Interviewer: The starting design is a nanobody directed at an antibiotic biosynthesis monooxygenase from Alphaproteobacteria.

The target sequence is: MTKHTIETVIFRLNDGVSQQEFAKLAHSINDFVAKRDGFIARRLSSSDDGLWIEHVEWATHDAAMAAAAAIENEPGLEPVMKAIDGATLKMHHTALEVSVN

The nanobody sequence is: ELQLVESGGGLVQAGGSLTVSCAASGRTFFIQIMGWSRQAPGKERELVAGINKDGDTYYADSVKGRFTISRDNAKNTLYLQMNSLKPEDTAMYYCAATFDLSLRGTSVSDYDYWGQGTQVTVSG

In silico complex, binder last:
């Protein structure tokens, strides 16, 4: 049986982008992931000192990878991508081992 | 679309040095691990070196101590400094990347994106 895949993205924002502004921009990613096969859940959080953590649950590793490939061509995501300091971005894909609802 | 373009290959005599480069363009801030592989005629592609975003490196035993991988994140460029070159280092050298920092980066199968390659030929 294939375990769900957790995509964790950790990043900071470029200068001049507030946390409130970024949260609004980040809604554009909701529309993208919601239409992808295998999408289960997304949570985006931040700390007071400007660390952001993206947590996306996918049904399979292949679904996560297909979404990563498709996002390159998704119209409307440039503003959210330009807000992120890419040098700080770290991305992990891990097998979901424990979940409690 | 992520694009990887290698350059800097050429002919070098045994014992010499050469640096190959890989320019990444497109969705480069998703890149977590980059690596170099090589393929000599009639042989399988071999992962030679890898480097992740934290700066951790991997080297195949055949090149350890002679080759140095490095990455300039500001320029989105990967380098392989090759010293003490031997005729058996002759191969097409390929740049590779993956978006997944959870991988070790020690196997060709860890990499999803590949360049077209640059030829390195070691004479003598």
């Amino acid at each position: 049986m294939t375990k769900h895949t957790i995509e964790t993205v950790i990043f900071r924002l470029n200068d001049g982008v507030s946390q409130q502004e970024f949260a609004k921009l980040a809604h554009s990613i909701n529309d993208f992931v919601a239409k992808r096969d295998g999408f289960i859940a997304r949570r985006l959080s931040s700390s007071d000192d400007g660390l952001w953590i993206e947590h996306v649950e996918w049904a399979t590793h292949d679904a996560a990878m297909a979404a990563a490939a498709a996002i390159e061509n998704e119209p409307g995501l440039e503003p959210v991508m330009k807000a992120i300091d890419g040098a700080t971005l770290k991305m992990h894909h891990t097998a979901l081992e424990v979940s409690v609802n | 679309e992520l694009q990887l373009v290698e350059s800097g290959g050429g002919l070098v005599q045994a014992g010499g040095s050469l640096t190959v480069s890989c320019a990444a363009s497109g969705r480069t801030f998703f890149i977590q691990i980059m690596g170099w592989s090589r393929q000599a005629p009639g042989k399988e592609r071999e992962l030679v070196a890898g480097i992740n975003k934290d700066g951790d490196t991997y080297y195949a035993d055949s090149v350890k101590g002679r080759f140095t991988i490095s990455r300039d994140n500001a320029k989105n460029t990967l380098y392989l400094q090759m010293n003490s070159l031997k005729p058996e280092d002759t191969a097409m050298y390929y740049c590779a990347a993956t978006f997944d920092l959870s991988l070790r980066g020690t196997s060709v199968s860890d990499y999803d994106y590949w360049g077209q390659g640059t030829q390195v030929t070691v004479s003598g």

How does it sit on the target?

Designer: All structures and binding outcomes here are computed, not measured, and numbering runs sequentially along each chain, without an antibody scheme. In the binder's CDR1 loop, R27 rests against target E72, while F29 and F30 cover a hydrophobic patch around target I71, M81, L89 and M91. Binder Q32 and CDR3 residues D100, L101 and S102 hydrogen-bond to the backbone of the target strand spanning K90 to H93. From CDR2, K53 bonds to the backbone of target G86 and L89, and D54 forms a salt bridge with target K90.

Interviewer: What happens with R27Y, F99I and S102Q together?

Designer: Initially, R27 touches target E72, F99 only grazes target A68, M91 and H93, and S102 bonds to the H93 backbone. The modelled interface improves, and this variant becomes the parent, the design that further substitutions build on. Y27 lies against target I71, E72 and M81, I99 settles against target M65, M91 and H93, and Q102 keeps the backbone bond while contacting target H92 and H93. Fuller packing probably helps, though no single substitution can take the credit.

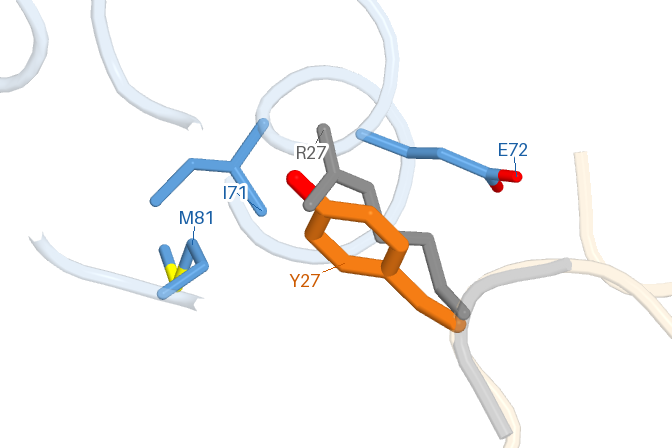
R27Y is shown beside target I71, E72 and M81, with the old side chain gray, the new one orange and target residues blue. In every panel, a dashed line is a polar contact in that particular model; the description keeps to bonds found in a majority of the models.

Interviewer: What about F30N?

Designer: The parent's F30 sits against target I71, L89 and M91. This variant is a poorer predicted binder. Asparagine retains only M91, and binder Y27 loses its contact with target M81 and its backbone bond to target E72. A small polar group likely covers this greasy patch less well than a phenyl ring.

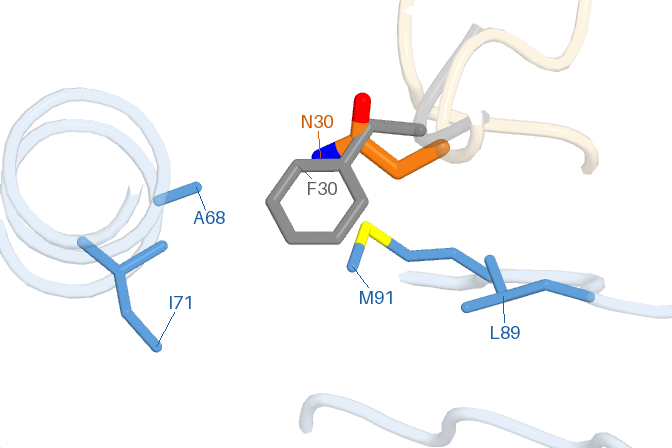
F30N is shown with target A68, I71, L89 and M91.

Interviewer: How does Q32Y fare?

Designer: Q32 lies along target K90 and M91 and hydrogen-bonds to the backbone of L89 and M91. Tyrosine is predicted to be severely damaging. No reliable binding arrangement emerges, so the new contacts are unknown. Presumably a rigid ring cannot reproduce the way glutamine's amide meets the strand.

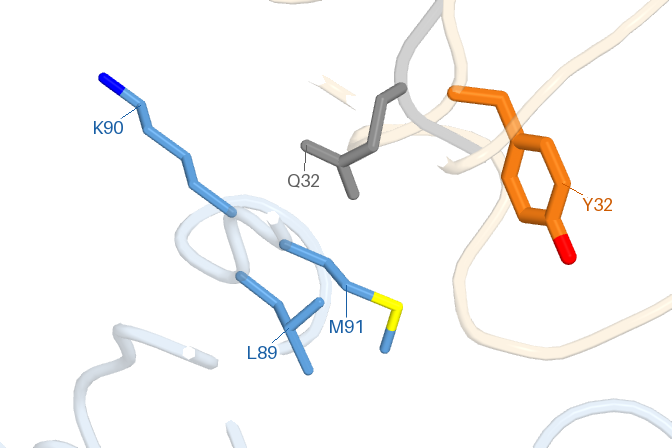
Q32Y is overlaid on the parent's pose, beside target L89, K90 and M91.

Interviewer: And D100F, in CDR3?

Designer: D100 touches target H93 and hydrogen-bonds to it. The variant is a far poorer predicted binder and cannot be placed on the target with confidence. Phenylalanine adds bulk and removes a hydrogen-bond acceptor, and either could be responsible.

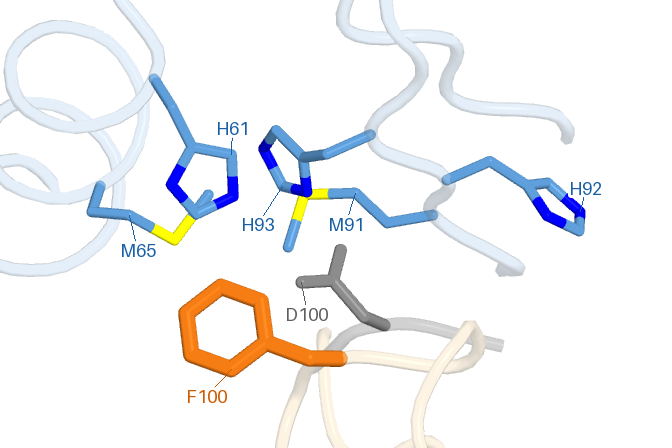
D100F appears with target H61, M65, M91, H92 and H93.

Interviewer: What does L101G do?

Designer: The leucine side chain rests on target K90 and H92, while its backbone pairs with that of target M91. Glycine is predicted to be advantageous and is carried forward. The backbone bond survives without the side chain, binder D100 gains a hydrogen bond to target H61, and binder F30 reaches target A68. Despite some lost contacts, glycine may let the loop settle more favorably against the strand.

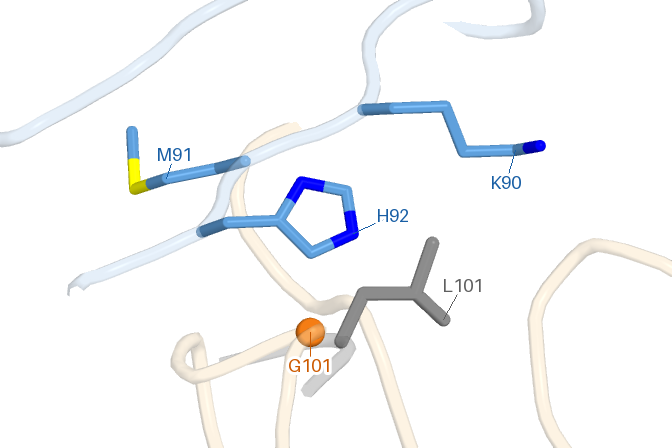
L101G is shown beside target K90, M91 and H92.

Interviewer: Suppose F30N, Q32L and I99M come together.

Designer: In the parent, F30 contacts target A68, I71, L89 and M91, Q32 bonds to the target backbone, and I99 meets target M65, M91 and H93. The modelled interface deteriorates sharply, leaving no dependable pose. F30N is already unfavorable alone, and losing the glutamine amide may compound that, but the contributions cannot be separated.

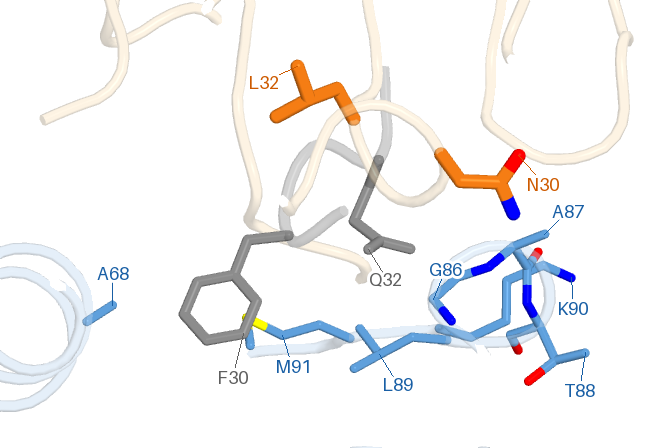
F30N and Q32L are overlaid on the parent's pose, with target A68, G86, A87, T88, L89, K90 and M91.

Interviewer: What comes of F29M?

Designer: F29 touches target G86 and L89. Methionine gives a better predicted binder, which becomes the parent. M29 keeps those neighbors and adds target M81 and I84, although binder F30 loses target A68. A flexible hydrophobic chain seems to follow this surface better than a flat ring.

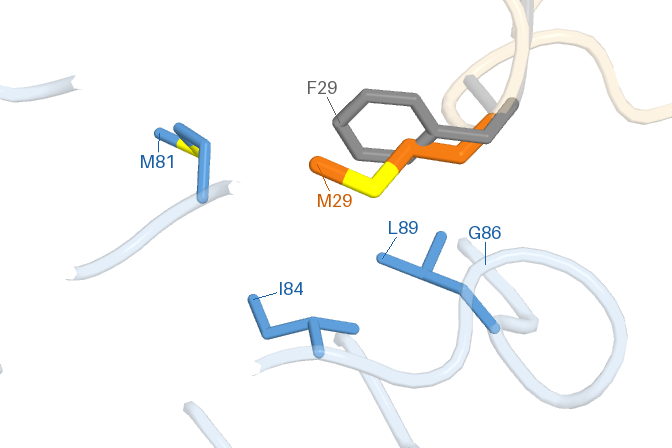
F29M appears among target M81, I84, G86 and L89.

Interviewer: How about D100M?

Designer: D100 now hydrogen-bonds to target H61 and H93. The substitution is predicted to be damaging. Methionine leans on target M65 and gives up the histidine bonds, suggesting that hydrophobic contact here does not make up for the polar pairing.

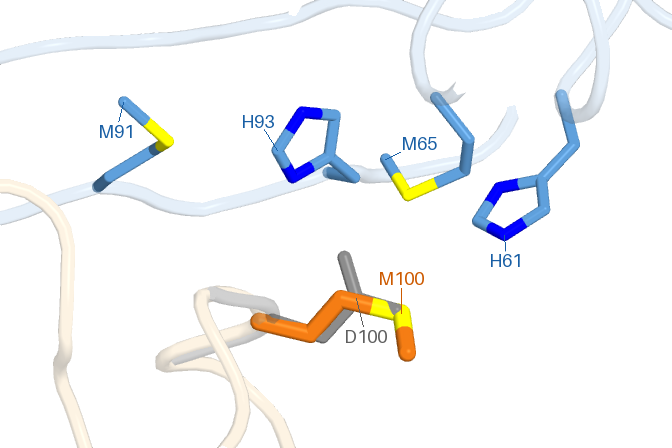
D100M is shown with target H61, M65, M91 and H93.

Interviewer: What is the effect of G101E?

Designer: G101 meets target M91 through a backbone-to-backbone hydrogen bond. With glutamate, the modelled interface deteriorates greatly. E101 contacts target H92 and bonds to H93, but the M91 pairing disappears. Binder M29 also loses target I84, and binder F30 loses target I71. Accommodating the side chain may pull the binder out of register with the strand.

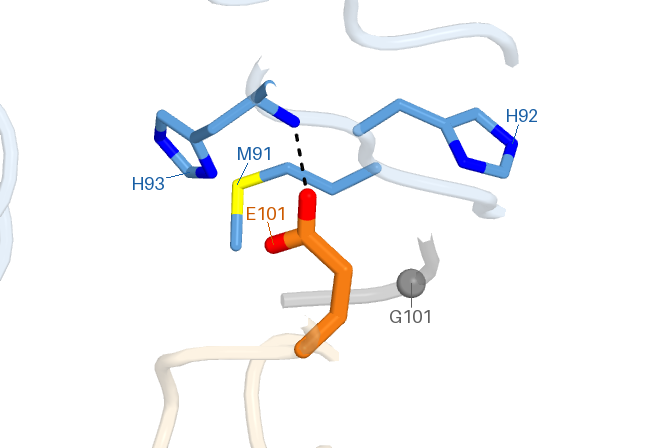
G101E is drawn beside target M91, H92 and H93.

Interviewer: And F30P?

Designer: F30 nestles among target I71, M81, L89 and M91. Proline makes a much poorer predicted binder, with no trustworthy placement. It removes the aromatic ring and constrains the backbone, so both the packing and the shape of CDR1 may suffer.

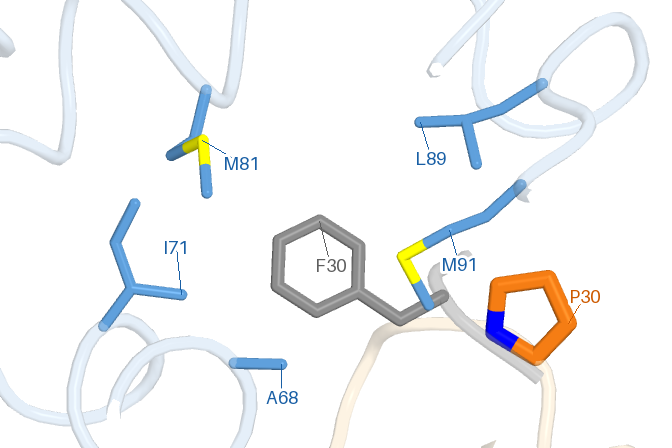
F30P is shown with target A68, I71, M81, L89 and M91.

Interviewer: What happens with Q32W?

Designer: Q32 contacts target K90 and M91 and bonds to the M91 backbone. Tryptophan is predicted to be highly damaging. It finds no consistent contact, while binder M29 loses target I84, binder F30 loses target I71, and binder K53 loses its bond to target G86. The glutamine may help position the surrounding loops.

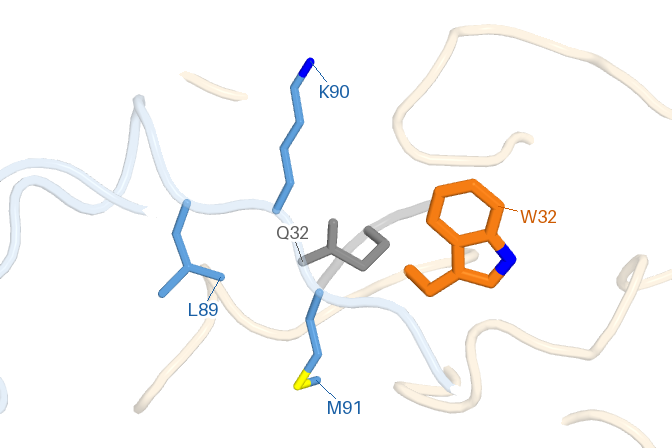
Q32W appears beside target L89, K90 and M91.

Interviewer: How does Y27A compare with the parent?

Designer: Y27 spans target I71, E72 and M81. Alanine is predicted to be tolerated, with essentially no change, and the parent keeps its tyrosine. A27 touches only E72. The contacts don't explain why that costs so little, but the ring appears dispensable.

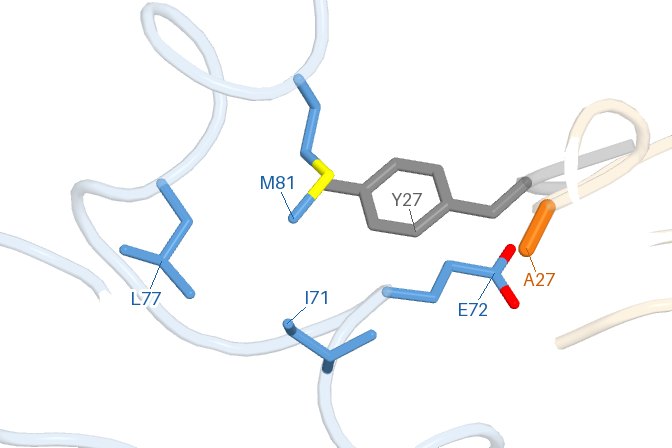
Y27A is shown with target I71, E72, L77 and M81.

Interviewer: What about G101A?

Designer: Glycine's contact is its backbone bond to target M91. Adding a methyl group yields a poorer predicted binder. A101 keeps that bond and touches target H92, but binder D100 loses its bond to target H61. Since leucine, glutamate and alanine all trail glycine, the loop probably sits best without a side chain here.

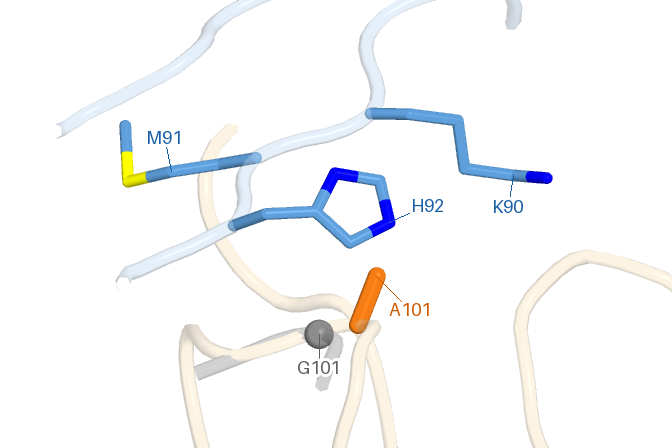
G101A is drawn with target K90, M91 and H92.

Interviewer: And M29V?

Designer: M29 reaches target M81, I84, G86 and L89. The modelled interface deteriorates. Valine retains only G86 and L89, the same partners phenylalanine has just before F29M. Hydrophobicity alone seems insufficient without methionine's flexible reach.

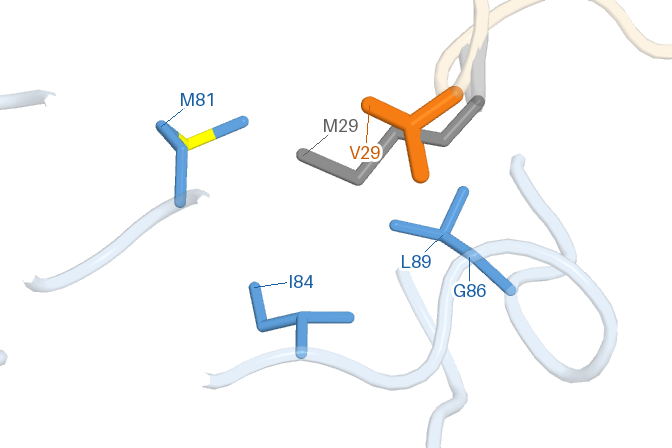
M29V appears among target M81, I84, G86 and L89.

Interviewer: What does Q32A do?

Designer: The glutamine lies against target K90 and M91, bonded to the latter's backbone. This variant is a far poorer predicted binder. Alanine makes no lasting contact, binder Y27 loses target I71, and binder M29 loses target I84. With small and large replacements both faring badly, the likely common cause is loss of glutamine's fit and hydrogen bond.

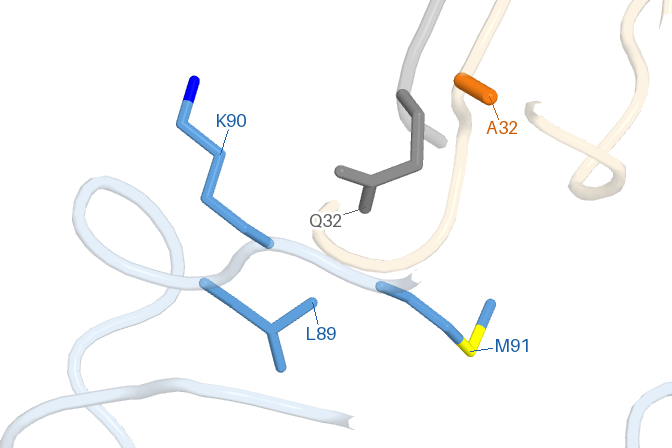
Q32A is shown beside target L89, K90 and M91.

Interviewer: What about combining Y27R, F30S and G101A?

Designer: Y27 contacts target I71, E72 and M81, F30 covers the hydrophobic patch, and G101 pairs with target M91. Together the substitutions are predicted to be severely damaging, and the binder's position becomes uncertain. Losing the F30 ring is a plausible cause, and G101A is unfavorable alone, but this variant isolates neither.

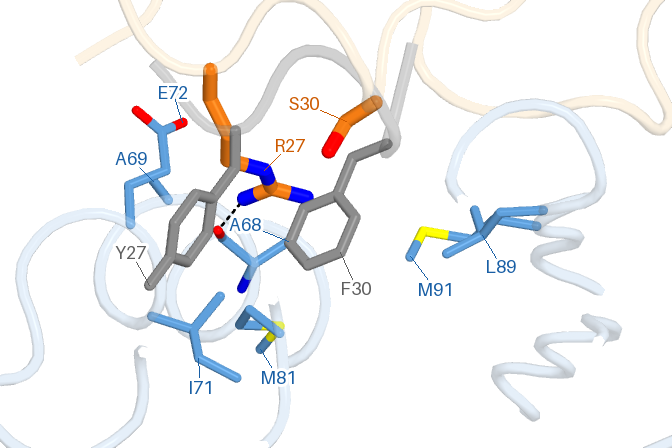
Y27R and F30S are overlaid on the parent's pose, with target A68, A69, I71, E72, M81, L89 and M91.

Interviewer: Which design comes out best overall?

Designer: The one carrying R27Y, F29M, F99I, L101G and S102Q. It is a far better predicted binder than the starting design, and its interface is modelled with confidence.

Its sequence is: ELQLVESGGGLVQAGGSLTVSCAASGYTMFIQIMGWSRQAPGKERELVAGINKDGDTYYADSVKGRFTISRDNAKNTLYLQMNSLKPEDTAMYYCAATIDGQLRGTSVSDYDYWGQGTQVTVSG

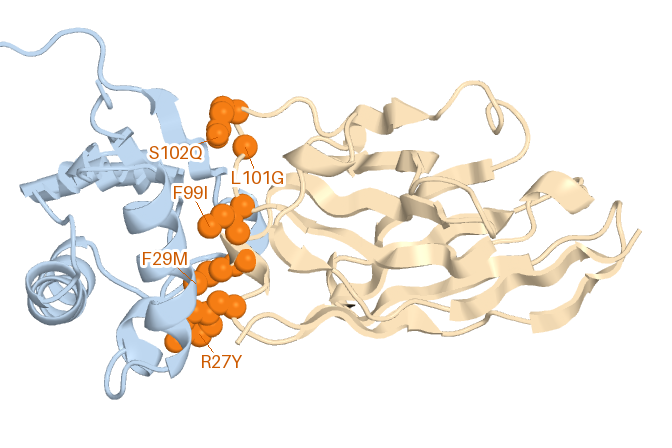
The whole final complex is shown with the target pale blue, the binder pale orange and side chains that differ from the start as orange spheres.

Interviewer: So what does this target want from a binder?

Designer: The predictions favor hydrogen bonds along the target strand from K90 to H93, with hydrophobic cover beside it. On the binder, that means glutamine at 32 and glycine at 101 to meet the target M91 backbone, and aspartate at 100 for target H61 and H93. Phenylalanine at 30 suits target I71, M81, L89 and M91, while flexible methionine at 29 reaches target M81 and I84.

Binder I99 and Q102 belong to the favored design, though their separate contributions are unknown, as are those of binder K53 and D54. Position 27 accepts alanine as well as tyrosine. The predictions argue against polar residues or proline at 30, aromatics or alanine at 32, hydrophobic replacements at 100, a short branched residue at 29, and a side chain at 101, even one that makes new contacts.